Interviewer: The target is a bacterial acyl-CoA thioesterase, with this sequence: MKIFSYTTCIREHHLDGFGHVNNATYLELFEEARWEVITQGGYSWNDVQKERKGPVILELSVQFKKELLVREKIRIETQCVSYERVVAELEQKIFNEANELCTVARFKFALFDMEKRKLLKPTERWLKALGL

The starting minibinder is: SRIRVRIRREDGRPVLELTAPFTIEEIQRNGRAATVRVAAELMREMGVDPASGISIFARATEDEDGIWTILATARELTPEELRRN

Folding the sequences together gives this model.
Amino acid sequence: MKIFSYTTCIREHHLDGFGHVNNATYLELFEEARWEVITQGGYSWNDVQKERKGPVILELSVQFKKELLVREKIRIETQCVSYERVVAELEQKIFNEANELCTVARFKFALFDMEKRKLLKPTERWLKALGL
Amino acid sequence: SRIRVRIRREDGRPVLELTAPFTIEEIQRNGRAATVRVAAELMREMGVDPASGISIFARATEDEDGIWTILATARELTPEELRRN
């Protein structure tokens, strides 16, 4: 299964009033990395809106092991580690400039039909976008 | 408020729980991060510092009436979890 890499930098607007990266910011960074994966794999935001089928998060876990520092270049690795019928598991890891593992997230997600309001089995296009 | 907050104990340690019902439209509108945003809001509101040594878990489930509920919890990482990878 393919591991995707997304690089960005921590900026001052990511920080809360105490100088720490806000928890919501971590989730936004993970989301950016996920959209890069599926968009580059041919399943863009516009495709989601046109087809009315897109990702929905069912479950997550996040382990905060080490703080991210302002102005630090970070790397977010993303990998779909399993796909069982309708539910996928995605792992995302954030590494700092020193290549230390700072944050580990796991997501259970599915392809959701917005019109029929139900979870869908993956299509070949969806699997390909996830590097499967 | 549609959000309910409670504290339960697991092995003598407090676990912060947040329960929030959502419609399908609300999940899709916020659904990429709805579960995690609810968990993050709980942690901020209860004063849990997530800078390091913390694990957040959140899950969305659908009941038999089609109502979605998000359960979110927060706990300390174990020493093994801190060392892993």
């Amino acid at each position: 299964m393919k591991i995707f890499s997304y690089t960005t930098c921590i900026r001052e607007h990511h920080l809360d009033g105490f100088g720490h990266v806000n928890n919501a910011t971590y989730l936004e960074l993970f989301e950016e990395a996920r959209w890069e994966v599926i968009t580059q794999g041919g399943y863009s935001w516009n495709d989601v809106q046109k087809e009315r089928k897109g990702p929905v998060i069912l479950e997550l876990s996040v382990q905060f092991k080490k703080e991210l520092l302002v102005r630090e270049k970070i790397r977010i690795e993303t990998q779909c580690v399993s796909y069982e019928r309708v539910v996928a598991e995605l792992e995302q890891k954030i590494f700092n400039e020193a290549n230390e593992l700072c944050t580990v997230a796991r997501f259970k997600f599915a392809l959701f039909d917005m019109e029929k309001r139900k979870l869908l089995k993956p299509t070949e296009r969806w699997l390909k976008a996830l590097g499967l | 408020s549609r959000i309910r907050v409670r504290i339960r104990r697991e092995d003598g340690r407090p676990v912060l729980e947040l329960t929030a019902p959502f419609t399908i439209e609300e999940i899709q509108r916020n659904g990429r991060a709805a579960t995690v945003r609810v968990a993050a809001e709980l942690m901020r509101e209860m004063g849990v510092d997530p800078a390091s040594g913390i694990s957040i878990f959140a899950r969305a489930t659908e009941d038999e009436d089609g109502i979605w509920t998000i359960l979110a919890t927060a706990r300390e990482l174990t020493p093994e979890e801190l060392r892993r990878n």

Designer: Every structure and every effect on binding here is predicted by a model, not measured.

Interviewer: What does changing the binder's arginine 44 to glutamate do?

Designer: Arg44, in helix 2, has no lasting contact with the target. The mutant ranks far better and becomes the baseline. Glu44 makes no lasting contact either, so although the charge is reversed, the contacts don't explain the gain.

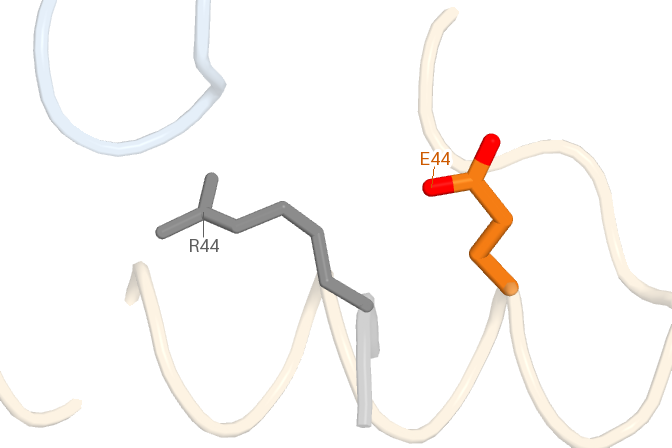
Arginine 44 (gray) to glutamate (orange), with the old binder overlaid on the new pose; target residues, blue in close-ups, are too distant to appear. Dashes in these pictures mark polar contacts in a single prediction; the text goes by what most predictions agree on, which may be fewer bonds.

Interviewer: And alanine 51 to leucine?

Designer: Ala51 sits in a loop against the target's Glu67. This mutant scores below the baseline, so alanine stays. Leucine meets target Asn23 and Phe64 instead, and the binder shifts, rearranging the contacts of its Arg32. The larger side chain probably cannot fit without moving its surroundings.

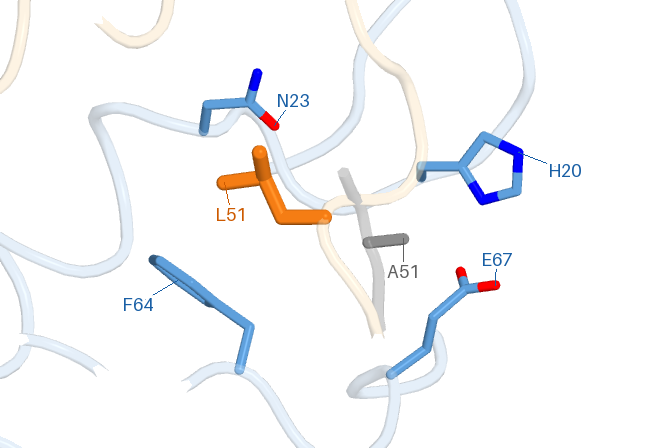
Alanine 51 to leucine, with target His20, Asn23, Phe64 and Glu67.

Interviewer: What about alanine 60 to leucine together with glutamate 81 to leucine?

Designer: Ala60, in strand 3, shares a backbone hydrogen bond with target Leu58, while the backbone of Glu81, in helix 3, bonds to target Lys65. The pair ranks far worse and is dropped. The model can no longer place the binder reliably, and either replacement could be responsible.

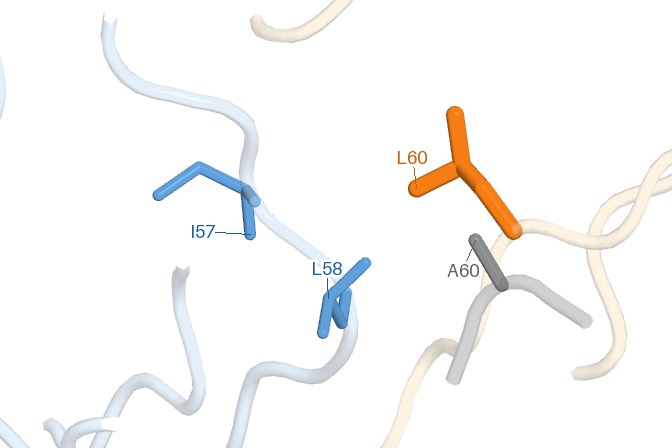
Alanine 60 to leucine, with target Ile57 and Leu58.

Interviewer: And glutamate 81 to serine, alone?

Designer: That alters the same residue bonded to target Lys65. It is predicted to be very harmful, so glutamate remains. Again the binder's placement is uncertain. Serine has the same backbone atoms but favors helices less, so it may unsettle the segment that presents them.

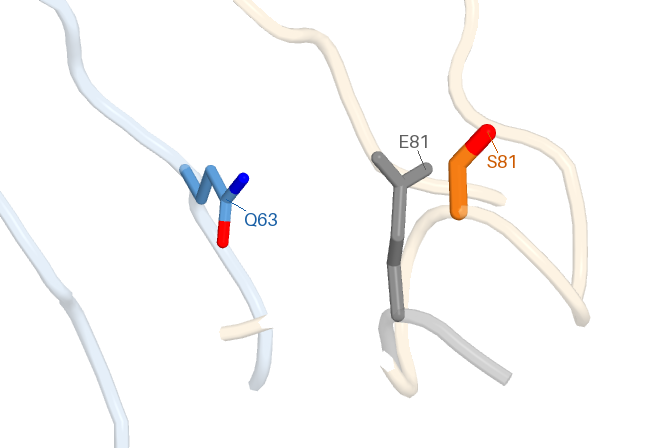
Glutamate 81 to serine, with target Gln63.

Interviewer: How do alanine 39 to leucine and arginine 84 to alanine fare together?

Designer: Ala39, in helix 2, has no consistent target partner, and Arg84, in a loop, bonds through its backbone to target Lys65. The modelled interface improves, and both replacements join the baseline. Ala84 keeps that bond and Leu39 gains no partner, so the contacts reveal neither the reason nor which replacement matters.

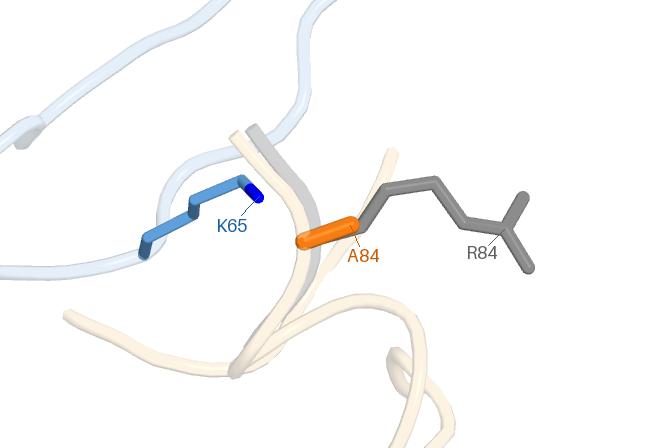
Arginine 84 to alanine, with target Lys65.

Interviewer: What happens with alanine 40 to tyrosine?

Designer: Ala40, in helix 2, rests against target Asn23. By the model, the mutant is far less likely to bind, and it is discarded. Tyrosine also reaches target Phe64, but the binder's Val36 loses target Ala24, its Pro50 loses a hydrogen bond to target Asn23, and its Ala51 leaves target Glu67. The ring seems to act as a wedge.

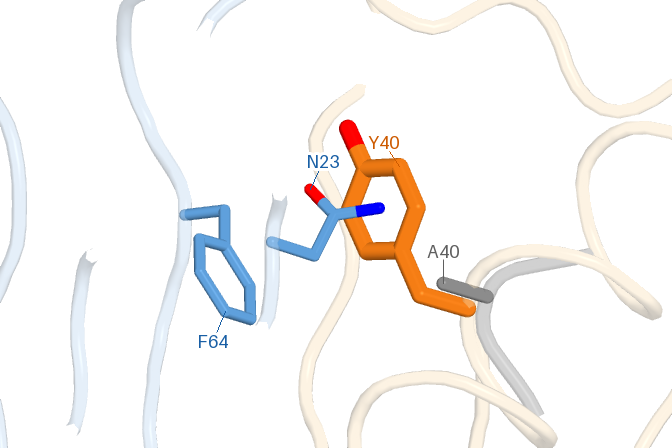
Alanine 40 to tyrosine, with target Asn23 and Phe64.

Interviewer: And alanine 33 to leucine?

Designer: Ala33, also in helix 2, only grazes target Ala24 and Leu27. The mutant ranks worse and isn't kept. Leucine does settle against target Ala24, so the contacts give no clear cause. A greasy side chain may be a poor neighbor for the target's acidic Glu28.

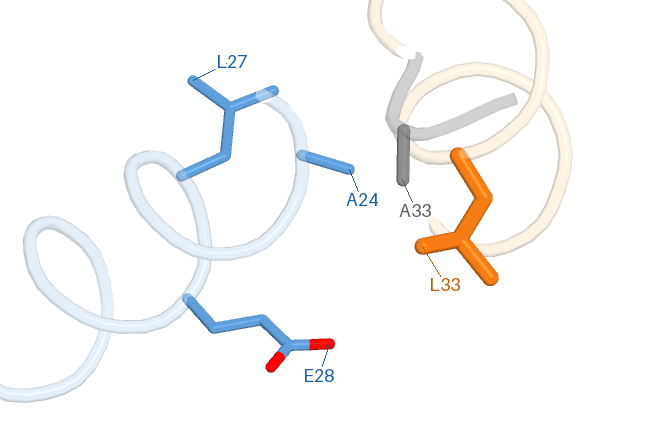
Alanine 33 to leucine, with target Ala24, Leu27 and Glu28.

Interviewer: What about isoleucine 54 to serine?

Designer: Ile54, in strand 3, holds target Phe64 through both a backbone hydrogen bond and packing. The modelled interface deteriorates, so isoleucine stays. Serine keeps the bond but loses the packing, and the binder moves, separating its Ile24 and Glu25 from target Phe112 and Arg117. Despite new contacts elsewhere, it probably misses that hydrophobic anchor.

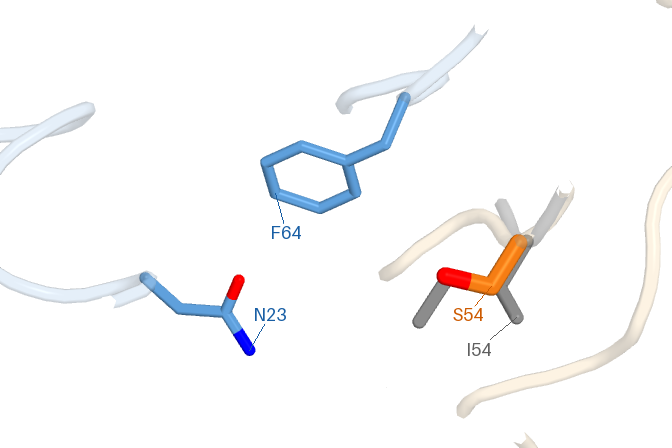
Isoleucine 54 to serine, with target Asn23 and Phe64.

Interviewer: And serine 55 to isoleucine with isoleucine 56 to histidine?

Designer: Along that strand, Ser55 brushes target Ser61, Val62 and Gln63, while Ile56 pairs backbones with target Val62 and leans on target Phe64. The mutant scores far below the baseline and is set aside. No dependable binding arrangement emerges. Putting polar histidine into a hydrophobic contact is a plausible cause, but the two replacements aren't separated.

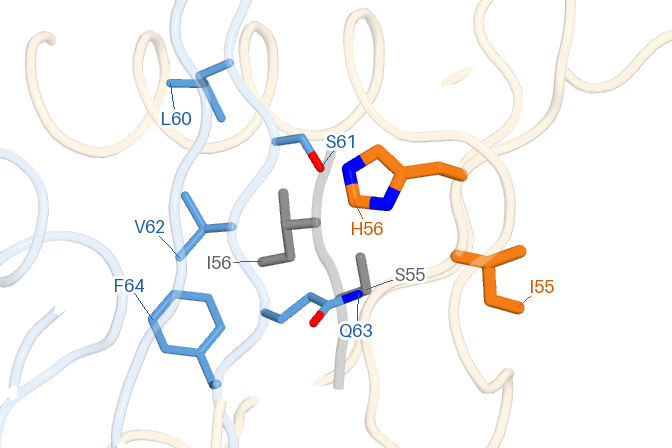
Serine 55 to isoleucine and isoleucine 56 to histidine, overlaid on the earlier pose, with target Leu60 through Phe64.

Interviewer: What does phenylalanine 57 to serine do?

Designer: Phe57, in strand 3, lies against target Glu59. The replacement is predicted to be harmful and isn't adopted. Serine touches target Ser61 instead, perhaps offering too little to make up for the lost ring.

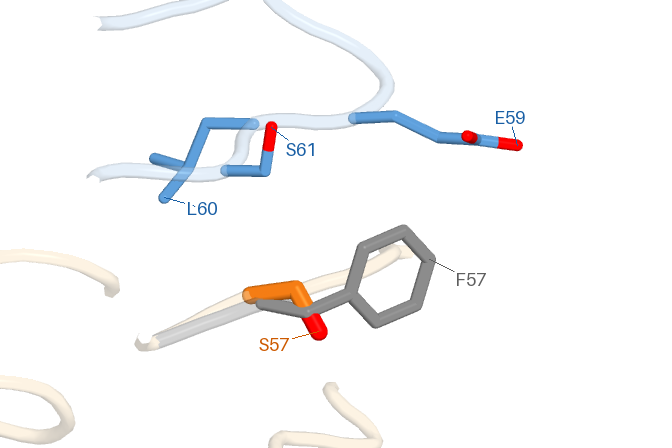
Phenylalanine 57 to serine, with target Glu59, Leu60 and Ser61.

Interviewer: What about glutamate 44 to arginine, restoring the original residue?

Designer: Glu44 still has no regular target contact. The mutant ranks about the same, so glutamate stays. Arginine now reaches target Phe18, and the binder's Ala51 meets target His20. The earlier large gain therefore seems to depend on context, since binder positions 39 and 84 have changed in between.

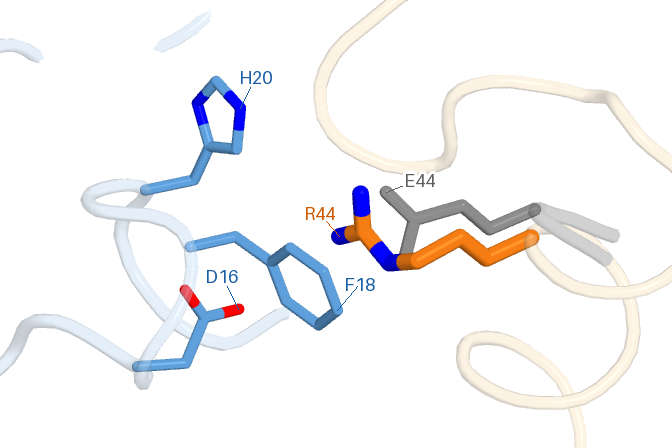
Glutamate 44 to arginine, with target Asp16, Phe18 and His20.

Interviewer: And arginine 32 to phenylalanine?

Designer: Arg32, in helix 2, lies across target Ile57 and Leu60. By the model, this mutant is far more likely to bind, and it becomes the baseline. Phenylalanine keeps both contacts and adds target Leu58. All three are hydrophobic, so an aromatic ring probably suits them better than arginine, whose charged tip is costly to shield from water.

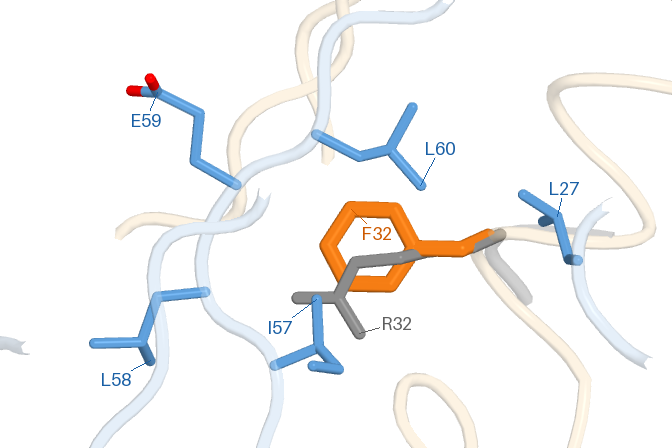
Arginine 32 to phenylalanine, with target Leu27 and Ile57 through Leu60.

Interviewer: How does phenylalanine 57 to asparagine compare?

Designer: Phe57 still rests on target Glu59. The replacement is predicted to be harmless, though it isn't carried forward. Asparagine touches target Ser61 and hydrogen-bonds to it, while the binder's Arg59 loses its salt bridge to target Glu59. The new bond, which serine lacks, may compensate, although the baseline differs too.

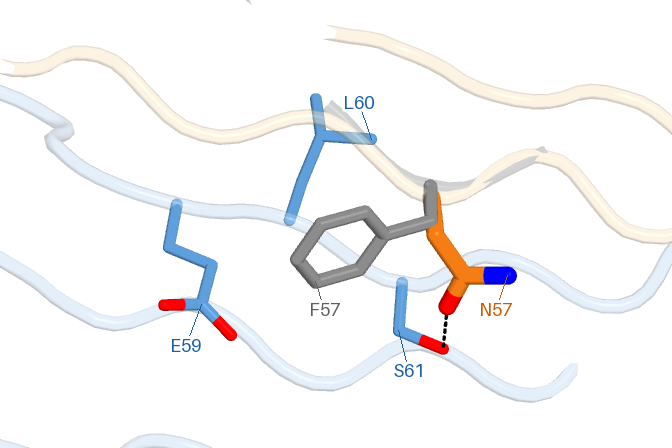
Phenylalanine 57 to asparagine, with target Glu59, Leu60 and Ser61.

Interviewer: And phenylalanine 57 to tyrosine?

Designer: This adds a hydroxyl to the ring touching target Glu59. The mutant scores about level with the baseline, which stands. Tyrosine keeps the contact and hydrogen-bonds to that glutamate, but the binder's Arg59 again loses its salt bridge. One polar interaction apparently substitutes for another.

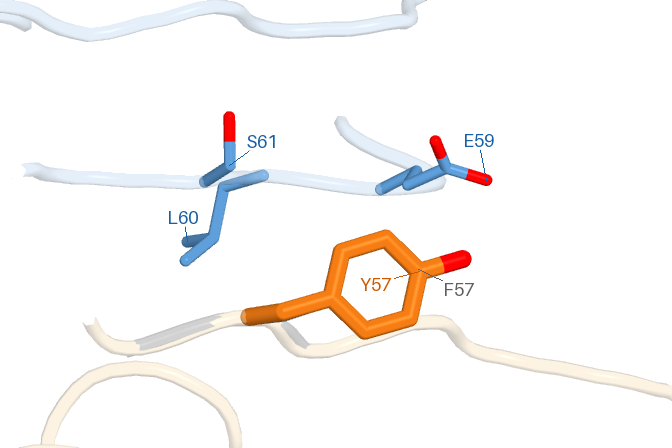
Phenylalanine 57 to tyrosine, with target Glu59, Leu60 and Ser61.

Interviewer: What about leucine 82 to glutamine?

Designer: Leu82, in helix 3, sits against target Lys65. The modelled interface holds steady, and leucine is retained. Glutamine hydrogen-bonds to that lysine's backbone instead, which looks like an even trade for the packing.

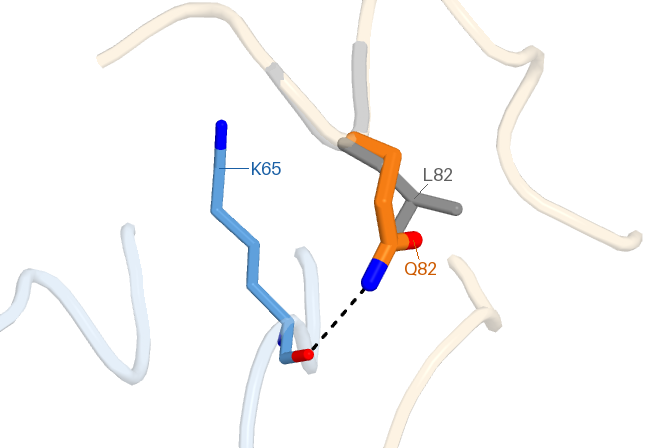
Leucine 82 to glutamine, with target Lys65.

Interviewer: And glycine 53 to leucine with alanine 60 to isoleucine?

Designer: Both are in strand 3 and pair with the target's backbone, Gly53 at Phe64 and Ala60 at Leu58. The mutant ranks far worse and is dropped. Ile60 keeps its bond and adds packing, but Leu53 loses its bond, and the binder's neighboring Ala51 and Ser52 leave target Glu67 and Lys66. Position 53 is the likelier cause, perhaps needing glycine's smallness or flexibility, though it is never changed alone.

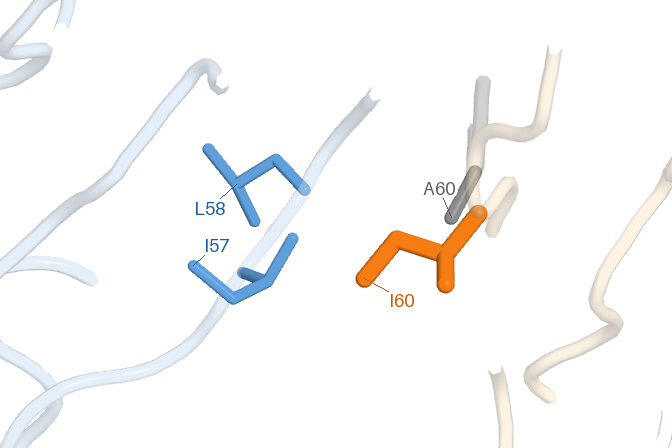
Alanine 60 to isoleucine, with target Ile57 and Leu58.

Interviewer: What does glutamate 81 to lysine do?

Designer: Glu81 has its backbone bond to target Lys65. The ranking hardly moves, and the baseline is unchanged. Lysine keeps the bond, while the binder's Phe32 and Ser55 pick up target Glu59 and Gln63. Negative charge thus seems dispensable. A long, polar, helix-friendly residue may be what counts, though the serine and leucine mutants come from an earlier baseline.

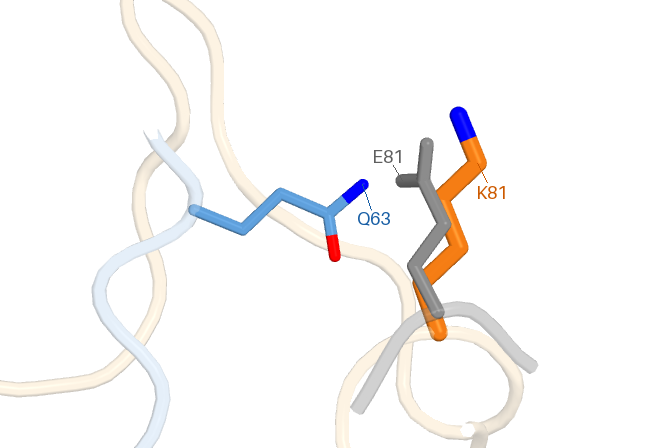
Glutamate 81 to lysine, with target Gln63.

Interviewer: How about isoleucine 27 to threonine with valine 36 to leucine?

Designer: Ile27, in helix 1, skims target Ile57, and Val36, in helix 2, nestles against target Asn23, Ala24 and Leu27. Together the replacements are predicted to be harmless, but aren't kept. Thr27 has no lasting contact, Leu36 keeps valine's partners, and the binder's Phe32 and Trp68 lose target Leu58. There seems to be room for a somewhat larger residue at 36.

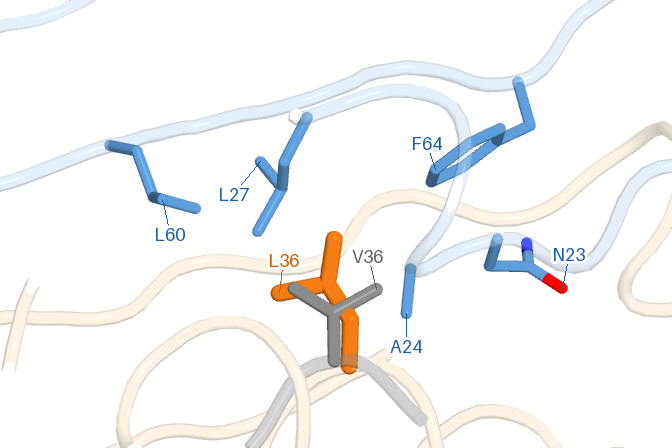
Valine 36 to leucine, with target Asn23, Ala24, Leu27, Leu60 and Phe64.

Interviewer: And alanine 33 to histidine with alanine 60 to isoleucine?

Designer: Ala33 lightly touches target Ala24 and Leu27, and Ala60 bonds to the backbone of target Leu58. The mutant ranks alongside the baseline and doesn't replace it. His33 contacts target Ala24 and hydrogen-bonds to target Glu28, while Ile60 adds packing against target Leu58. However, the binder's Phe32 and Trp68 lose that leucine and its Arg59 loses the salt bridge, so gains and losses may cancel.

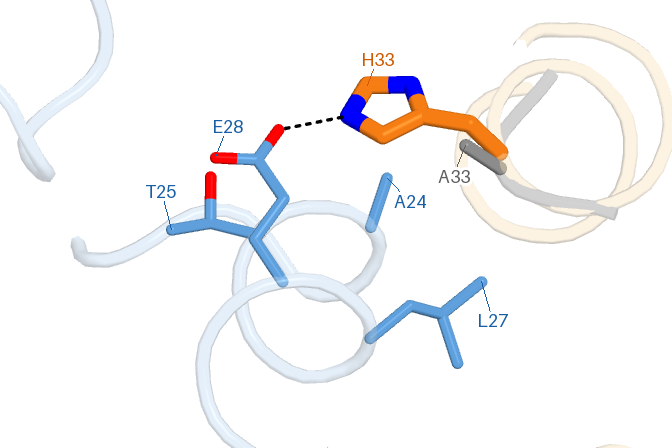
Alanine 33 to histidine, with target Ala24, Thr25, Leu27 and Glu28.

Interviewer: Which design comes out best overall?

Designer: The one carrying arginine 32 to phenylalanine, alanine 39 to leucine, arginine 44 to glutamate and arginine 84 to alanine. It ranks far better than the start, and its interface is predicted with confidence. Its sequence is: SRIRVRIRREDGRPVLELTAPFTIEEIQRNGFAATVRVLAELMEEMGVDPASGISIFARATEDEDGIWTILATARELTPEELRAN

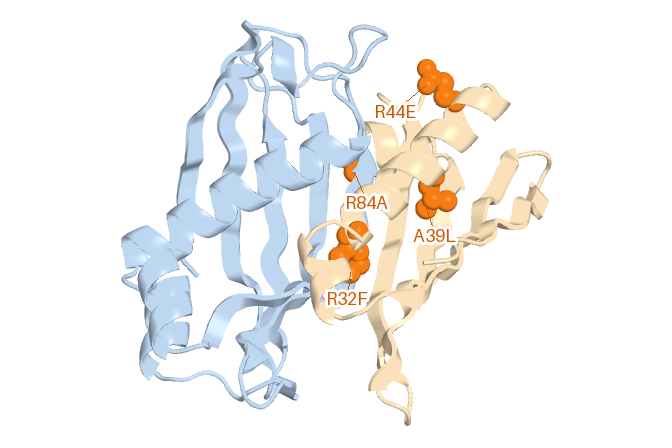
The final complex, with the target pale blue, the binder pale orange and side chains that differ from the start as orange spheres.

Interviewer: So what does this target want from a binder?

Designer: The predictions favor a strand that pairs its backbone with the target's Leu58 to Phe64 stretch, here through binder positions 53, 54, 56, 58 and 60. Hydrophobic side chains support that pairing: isoleucines at 54 and 56 against target Phe64, valine or possibly leucine at 36 against target Leu27, and especially an aromatic ring at 32 over target Ile57, Leu58 and Leu60.

Elsewhere there is more freedom. Binder position 57 accepts an aromatic residue or asparagine, 81 accepts glutamate or lysine, and 82 accepts leucine or glutamine, with those last two positions holding target Lys65.

The predictions also favor keeping binder positions 40, 51 and probably 53 small, and avoiding serine at 54, 57 or 81 and possibly histidine at 56. A new contact tends to bring no predicted benefit when it displaces existing ones.